# Substitutions in a minibinder against a bacterial peroxidase

The target was a bacterial peroxidase, or possibly one domain of it.

Target sequence: MVSALQADYRTAPITEPERVMLDYVAQLTCDATRITPQDHARLHEVGFDDQAILQITLIASWFNYINRVADALGVGRD

Starting minibinder: QLLINTYIGFKAARKAETSEDIEEVTEVIVSLARAAIGEDDGSESEDFDEFLQESALTLATTVLFIKSLN

Predicted starting complex, target first:
């Protein structure tokens, strides 16, 4: 499962709630200022409460933070 | 890749119930971050790896304590 998700999440066998969550994370990564109450409503519809949304947001933001720090400092360059 | 890491990290955090589970969640997050950065030749700074471990522990602690905030 993990390896398939690493290859391409768009073709991985994931559930509707997982797809909705990943779409949210993609938007957060691309431009967080465009996240709207309708995005949160969609997460609620598939079963994520406000606590889960906060957890998802924190984790996604942390990986964005770490990726940016590593890139800026040249860590892991080929 | 970031999407996959968030998914896995969130699933691990949802399984955790106790303070002892924080270490397990931290290890998952650190492992995902190391793979994402692509360091496996052993030449990277030990200071950055220590920063990763400490930062991941802080994240895991915060995420699990959110359950206790209501």
């Amino acid at each position: 499962m993990v390896s398939a998700l690493q290859a391409d999440y768009r073709t991985a066998p994931i559930t509707e709630p997982e797809r909705v969550m990943l779409d949210y994370v993609a938007q957060l990564t691309c431009d967080a200022t465009r996240i709207t109450p309708q995005d949160h409503a969609r997460l609620h519809e598939v079963g994520f409460d406000d606590q889960a949304i906060l957890q998802i947001t924190l984790i996604a933001s942390w990986f964005n933070y770490i990726n940016r720090v590593a890139d800026a400092l040249g860590v892991g360059r080929d | 890749q970031l999407l996959i890491n968030t998914y896995i990290g969130f699933k691990a955090a949802r399984k955790a119930e106790t303070s002892e589970d924080i270490e397990e969640v931290t290890e998952v997050i650190v492992s995902l971050a190391r793979a994402a950065i692509g360091e496996d030749d052993g030449s990277e700074s030990e200071d950055f790896d220590e920063f990763l471990q400490e930062s991941a522990l802080t994240l895991a602690t915060t995420v699990l304590f959110i359950k206790s905030l209501n």

Every structure and binding effect described here was predicted by computation rather than measured.

## Leu2Ile/Glu44Lys/Ser45Tyr

Leu2, in the binder's first helix, lay against target Phe63 and Asn64, while loop residues Glu44 and Ser45 made no lasting contact. Tighter binding was computed for Leu2Ile/Glu44Lys/Ser45Tyr, which became the working design. Ile2 kept the same partners and Lys44 stayed free, but Tyr45 reached target Leu73 and Val75. Covering that nonpolar patch with a ring may have helped, although no substitution was tested alone.

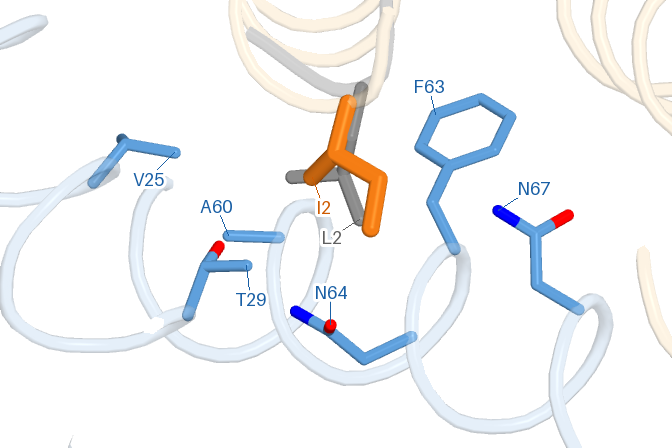
Leu2Ile near target Phe63 and Asn64, with the old side chain gray, the new one orange and target residues blue. In every panel, a dashed line is a polar contact in that particular model; the text counts only contacts that most of the models share.

## Gln1Ser

Gln1, at the binder's amino terminus, had no persistent partner on the target. The model indicated that Gln1Ser strengthened the interface, and it was carried forward. Ser1 found no partner either, so the contacts did not explain the gain.

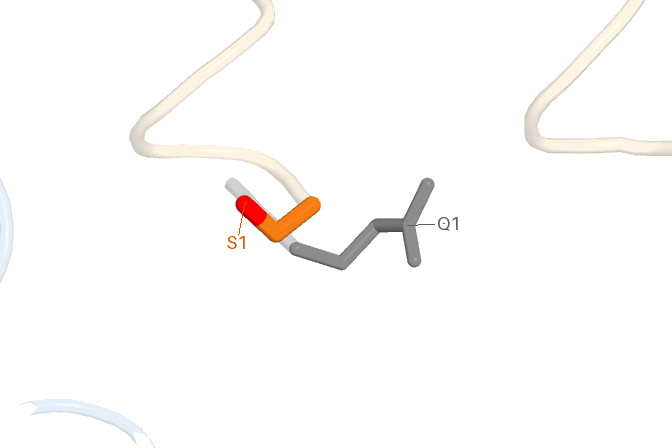
Gln1Ser, with no target residue close enough to be drawn.

## Gly9Glu/Thr62Lys

Binder Gly9, in the first helix, grazed target Ile59, and Thr62, in the third, grazed target Leu58. Put simply, Gly9Glu/Thr62Lys was predicted to make the binder stick far less tightly, and it was discarded. Glu9 rested on Ile59, Lys62 made no stable contact, and binder Phe48 lost target Val69 and Ala70. Charged groups were probably ill suited to this hydrocarbon surface.

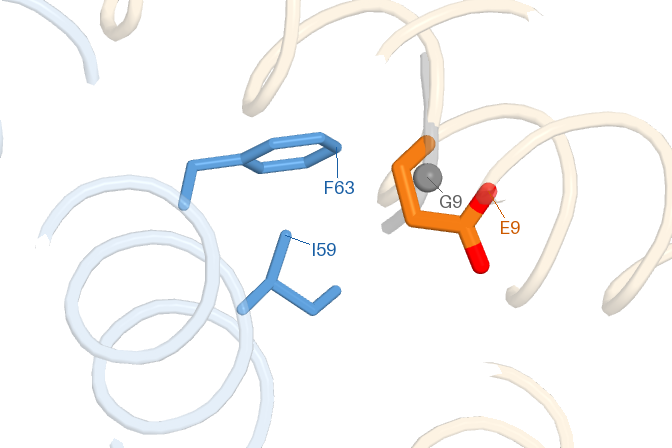
Gly9Glu beside target Ile59 and Phe63.

## Gly9Thr/Arg14Gln

In the first helix, binder Gly9 only skimmed target Ile59, while Arg14 hydrogen-bonded to target Gln55. Computed against the working design, Gly9Thr/Arg14Gln was positive for binding, and both substitutions were kept. Thr9 settled against Ile59, whereas Gln14 gave up the hydrogen bond. Threonine may have filled the space without bringing glutamate's charge, though its share of the gain was not isolated.

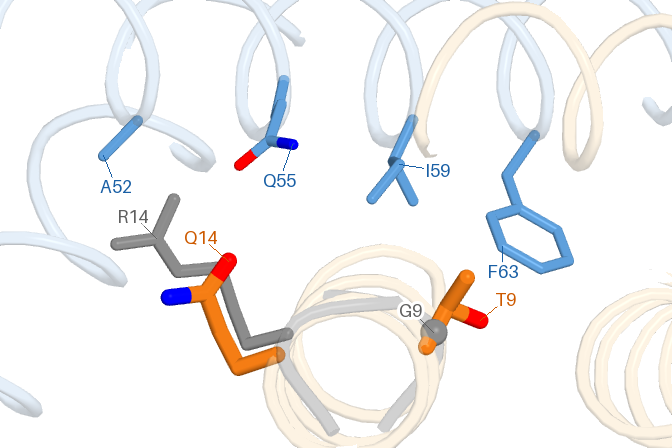
Gly9Thr/Arg14Gln with target Ala52, Gln55, Ile59 and Phe63.

## Ile4Met/Leu52Ile

Binder Ile4 touched target Leu5 and Gln6, and Leu52, in the third helix, touched target Trp62 and Ile66. Were Ile4Met/Leu52Ile adopted, the target was expected to be held about equally tightly, so the working design stood. Met4 extended to target Val2, while Ile52 lost Trp62. The gain and loss may have canceled, or both may have mattered little.

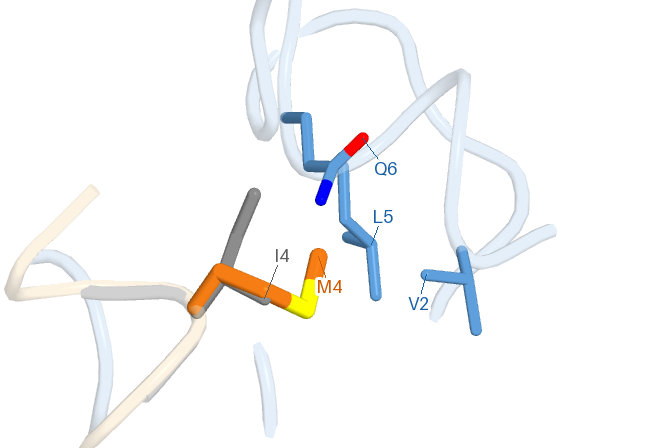
Ile4Met beside target Val2, Leu5 and Gln6.

## Ala13Ile/Ala33Gly

Binder Ala13 had no regular target contact, and Ala33, in the second helix, sat against target Trp62. With Ala13Ile/Ala33Gly, predicted binding ended up about as before, and neither substitution was retained. Ile13 reached target Ile59, but Gly33 only brushed Trp62, and binder Val63 lost its backbone hydrogen bond to target Gln55. Added packing in one place apparently offset losses elsewhere.

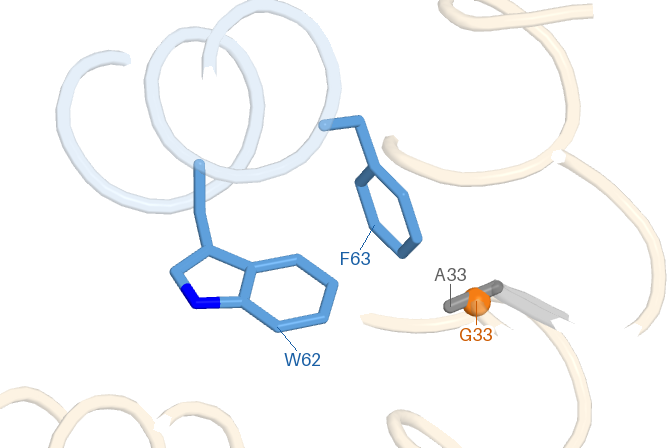
Ala33Gly beside target Trp62 and Phe63.

## Ile29Val/Ile37Ala/Glu39Met

In the binder's second helix, Ile29 contacted target Trp62 and Ile37 contacted target Ala70 and Val75. Loop residue Glu39 lightly touched target Gly76. Essentially unaltered binding was computed for Ile29Val/Ile37Ala/Glu39Met, which was set aside. Val29 still met Trp62, but Ala37 scarcely reached its partners. Met39 lay on Val75 and binder Tyr45 hydrogen-bonded to the Gly76 backbone, perhaps compensating for the shorter side chain.

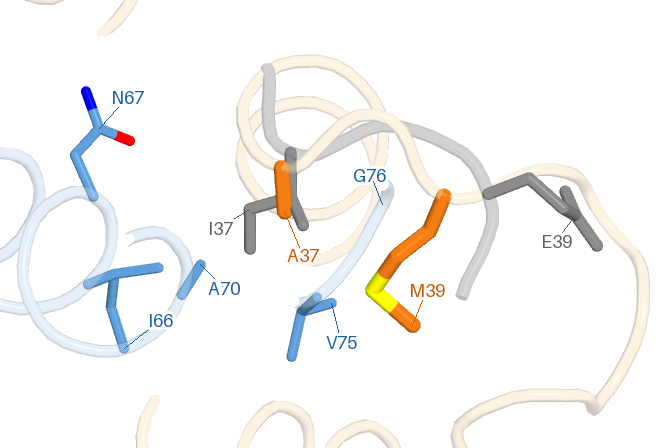
Ile37Ala/Glu39Met near target Ala70, Val75 and Gly76.

## Leu3Phe/Phe10Glu/Ile29Gln

Binder Leu3 nestled among target Tyr9, Leu22, Val25 and Ala26. Binder Phe10 lay among target Met21, Phe48, Ala52, Gln55, Ile56 and Ile59, and binder Ile29 met target Trp62. According to the model, Leu3Phe/Phe10Glu/Ile29Gln greatly weakened the interface, and it was dropped. No reliable complex emerged, leaving the new contacts unknown. A carboxylate in the largely nonpolar site of Phe10 was a plausible cause, as were extra bulk at position 3 and polarity at 29.

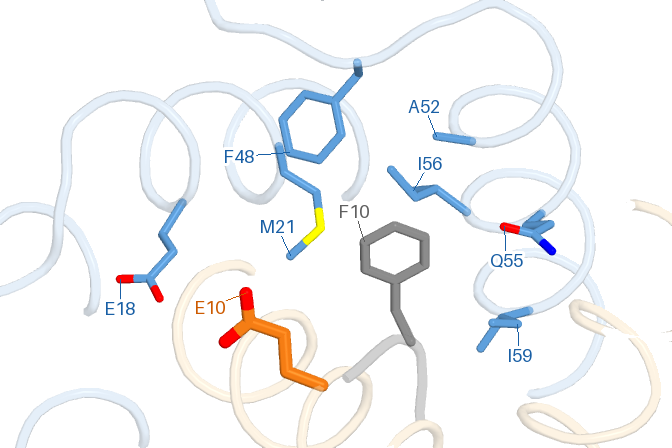
Phe10Glu, laid onto the working design's pose, among target Met21, Phe48, Ile56 and Ile59.

## Leu3Asp/Ala33Val/Leu52Tyr

Binder Leu3 occupied the site around target Leu22 and Val25, while binder Ala33 and Leu52 both touched target Trp62. In short, Leu3Asp/Ala33Val/Leu52Tyr was predicted to bind far less tightly and was not kept. The model could not place this variant with confidence. Aspartate would be costly to bury among hydrocarbons, and the larger residues might have crowded Trp62.

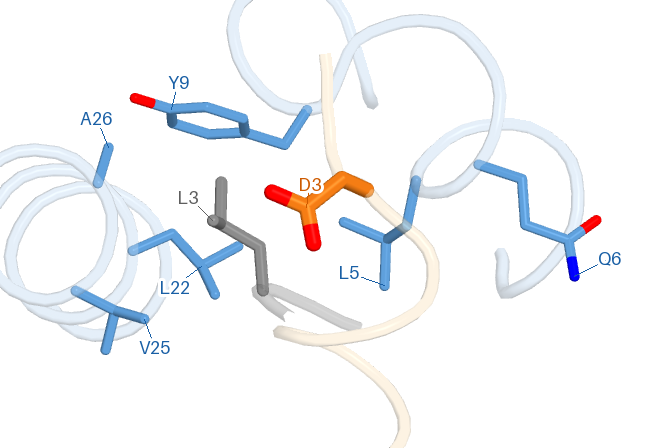
Leu3Asp, superimposed on the working design's pose, near target Tyr9, Leu22, Val25 and Ala26.

## Leu3Tyr/Asn5Leu/Ala33Lys

Binder Leu3 reached target Tyr9, Leu22, Val25 and Ala26, while binder Asn5 and Ala33 lay on target Phe63 and Trp62, respectively. Relative to the working design, Leu3Tyr/Asn5Leu/Ala33Lys was computed to be strongly negative for binding and was rejected. Leu5 kept Phe63, and Lys33 gained a hydrogen bond to target Asn67. However, Tyr3 lost Tyr9 and Ala26, and binder Phe10 lost target Met21 and Ile59, suggesting that added bulk had shifted the first helix.

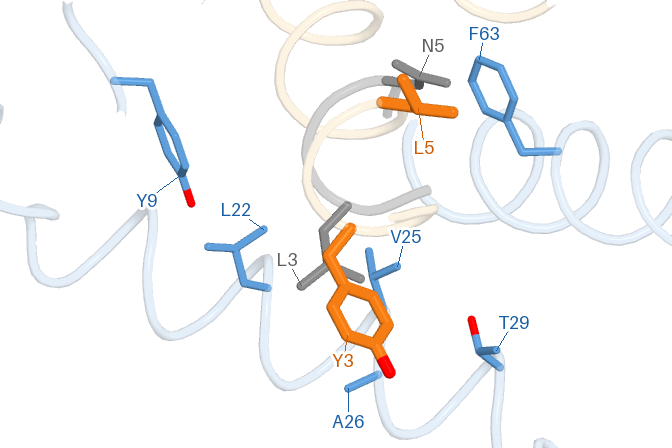
Leu3Tyr/Asn5Leu near target Tyr9, Leu22, Val25 and Phe63.

## Phe51Ile/Ala56Tyr/Ile66Tyr

Along the binder's third helix, Phe51 contacted target Tyr65 and Ile66, Ala56 contacted target Trp62, and the binder's own Ile66 contacted target Gln51, Leu54 and Gln55. Adopting Phe51Ile/Ala56Tyr/Ile66Tyr was expected to weaken the hold on the target greatly, so the working design remained. Ile51 fell out of contact and Tyr66 lost Gln55. Tyr56 still touched Trp62, but binder Ser55 no longer packed there. The altered shapes probably spoiled the fit along this helix.

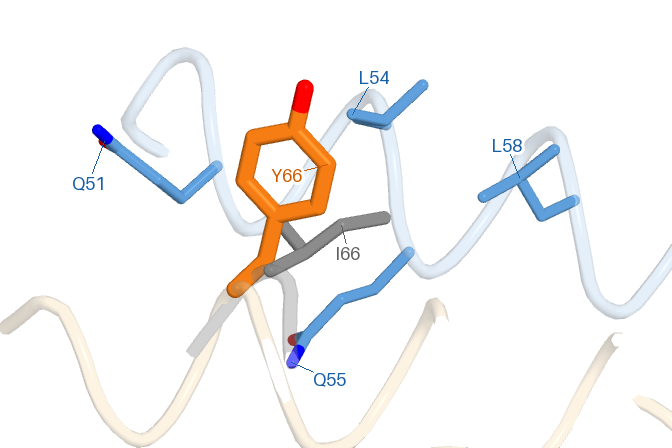
Ile66Tyr beside target Gln51, Leu54, Gln55 and Leu58.

## Ala33Glu/Ile37Thr/Ile66Lys

Binder Ala33 rested on target Trp62, binder Ile37 on target Ala70 and Val75, and binder Ile66 on target Gln51, Leu54 and Gln55. As for Ala33Glu/Ile37Thr/Ile66Lys, predicted binding ended up worse, and the variant was abandoned. Glu33 traded Trp62 for target Ile66, Thr37 made only glancing contacts, and Lys66 had just a backbone hydrogen bond to Gln51. The polar replacements seemed unable to make up for the lost packing.

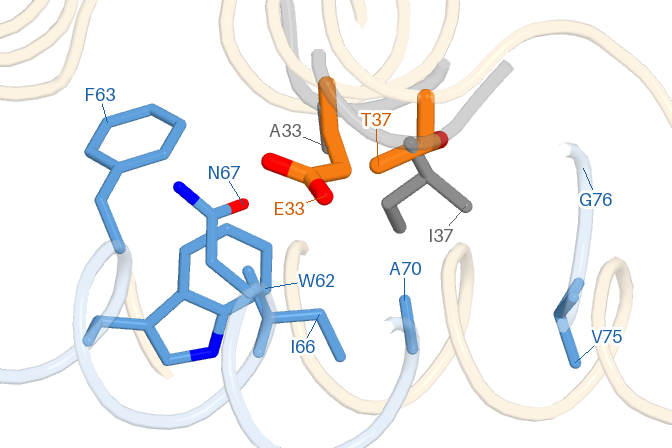
Ala33Glu/Ile37Thr near target Trp62, Ile66, Ala70 and Val75.

## Leu3Val

Binder Leu3 filled the space bounded by target Tyr9, Leu22, Val25 and Ala26. Binding was computed to be about the same for Leu3Val, and leucine stayed. Val3 preserved all these contacts, and binder Tyr7 also reached Leu22. The site thus appeared to accept a smaller aliphatic residue, whereas aromatic and charged ones had occurred only in much poorer variants.

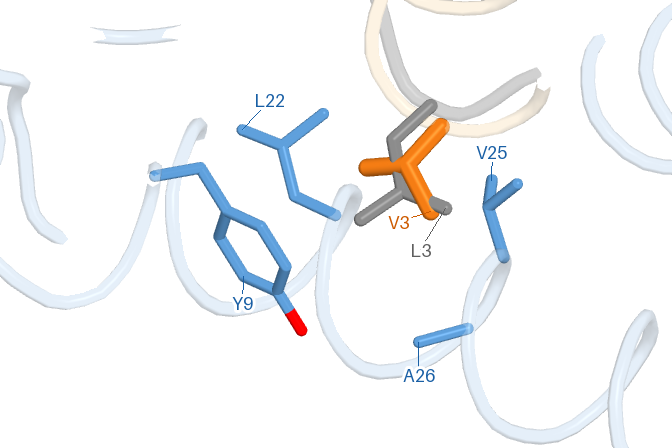
Leu3Val among target Tyr9, Leu22, Val25 and Ala26.

## Ile2His/Thr6Trp/Tyr7Asn

Binder Ile2 touched target Phe63 and Asn64, and binder Thr6 fitted against target Val25, Ile59 and Ala60. Binder Tyr7 lay along target Leu5 and Met21 and hydrogen-bonded to target Glu18. In the model, Ile2His/Thr6Trp/Tyr7Asn weakened the interface severely, and it was not pursued. His2 lost its partners, Trp6 exchanged Ile59 for Phe63, and Asn7 kept only Met21. Tryptophan may have been too large for threonine's niche, and asparagine too short to reach Glu18.

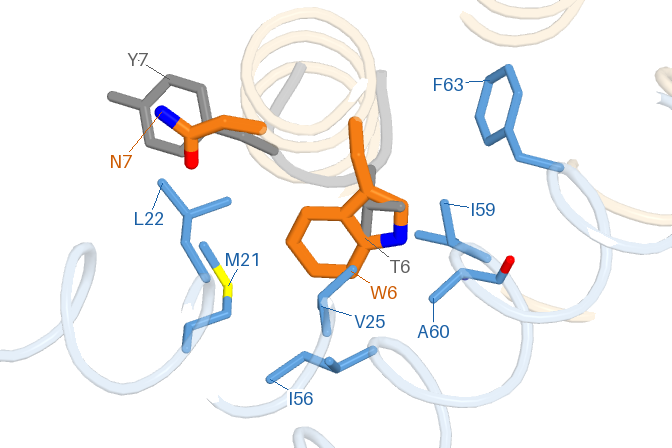
Thr6Trp/Tyr7Asn near target Met21, Val25, Ala60 and Phe63.

## Tyr7Val/Ser43Asn/Phe48Met

Binder Tyr7 hydrogen-bonded to target Glu18, loop residue Ser43 skirted target Gly74 and Val75, and binder Phe48 covered target Val69 and Val75. Simply stated, Tyr7Val/Ser43Asn/Phe48Met was predicted to stick less tightly and was left behind. Val7 touched target Met21 and Leu22 but could not form the hydrogen bond. Asn43 met Val75, while Met48 lost Val69. Removing either aromatic ring could have accounted for the decline.

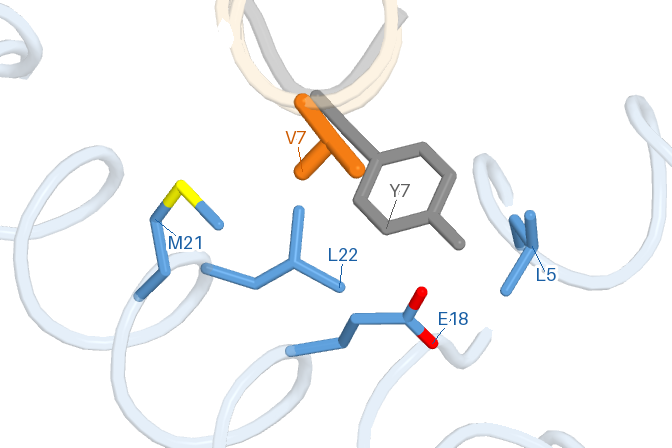
Tyr7Val near target Leu5, Glu18, Met21 and Leu22.

## Ile37Ala/Phe48Met

Binder Ile37 and Phe48 shared target Val75 and also touched target Ala70 and Val69, respectively. The computed effect of Ile37Ala/Phe48Met on binding was negative, so the working design was unchanged. Met48 kept its partners, but Ala37 made only faint contact and binder Asp40 lost Val75. Ile37Ala had been tolerated alongside Ile29Val/Glu39Met, so either Phe48Met carried the cost or the earlier companions had masked it.

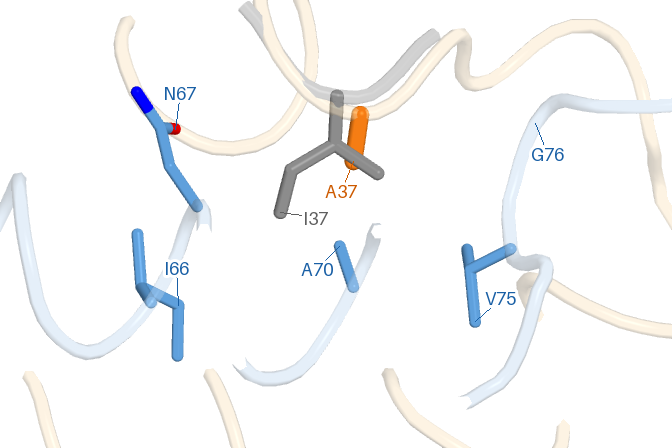
Ile37Ala near target Ala70, Val75 and Gly76.

## Phe10Leu/Glu39Asp

Binder Phe10 spanned target Met21, Phe48, Ala52, Gln55, Ile56 and Ile59, while binder Glu39 grazed target Gly76. With Phe10Leu/Glu39Asp in place, the target was expected to be held about as tightly, and the variant was not adopted. Leu10 retained Met21, Ile56 and Ile59, Asp39 lost contact, and binder Tyr45 gained a hydrogen bond to the Gly76 backbone. Nonpolar character seemed to matter more at position 10 than the ring itself.

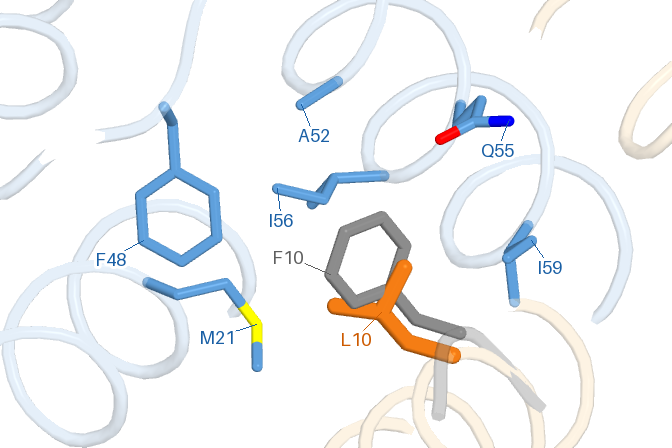
Phe10Leu among target Met21, Phe48, Ile56 and Ile59.

## The final design

The best design carried Gln1Ser/Leu2Ile/Gly9Thr/Arg14Gln/Glu44Lys/Ser45Tyr. It was predicted to bind far better than the starting minibinder, and its interface was modelled with confidence.

Final minibinder: SILINTYITFKAAQKAETSEDIEEVTEVIVSLARAAIGEDDGSKYEDFDEFLQESALTLATTVLFIKSLN

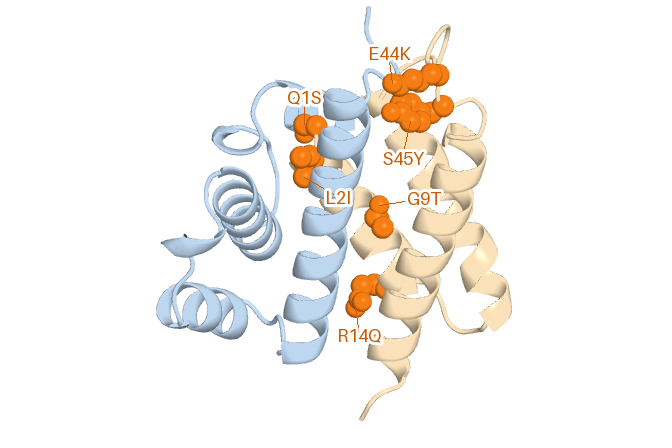
The final complex, with the target pale blue, the binder pale orange and side chains that differ from the start as orange spheres.

## What this target wants from a binder

The predictions favored a largely nonpolar interface, though most evidence came from combined substitutions. In the binder's first helix, they favored leucine or valine at position 3 against target Leu22 and Val25, compact threonines at 6 and 9 against target Ile59, tyrosine at 7 to reach target Glu18, and phenylalanine or leucine at 10 against target Met21 and Ile56.

Target Trp62 was best enclosed by aliphatic residues at binder positions 29 and 52, small ones at 33 and 56, the hydrogen-bonding Ser55, and Leu59. Binder Ile37, Tyr45 and Phe48 covered the target patch from Val69 to Val75, while binder Phe51 and Ile66 held target Tyr65 and Leu54, respectively.

The models argued against charges at nonpolar contacts, large rings in place of compact residues at positions 3, 6, 56 and 66, and removal of the rings at 7, 48 and 51. Additional contacts did not ensure better predicted binding when established packing was lost elsewhere.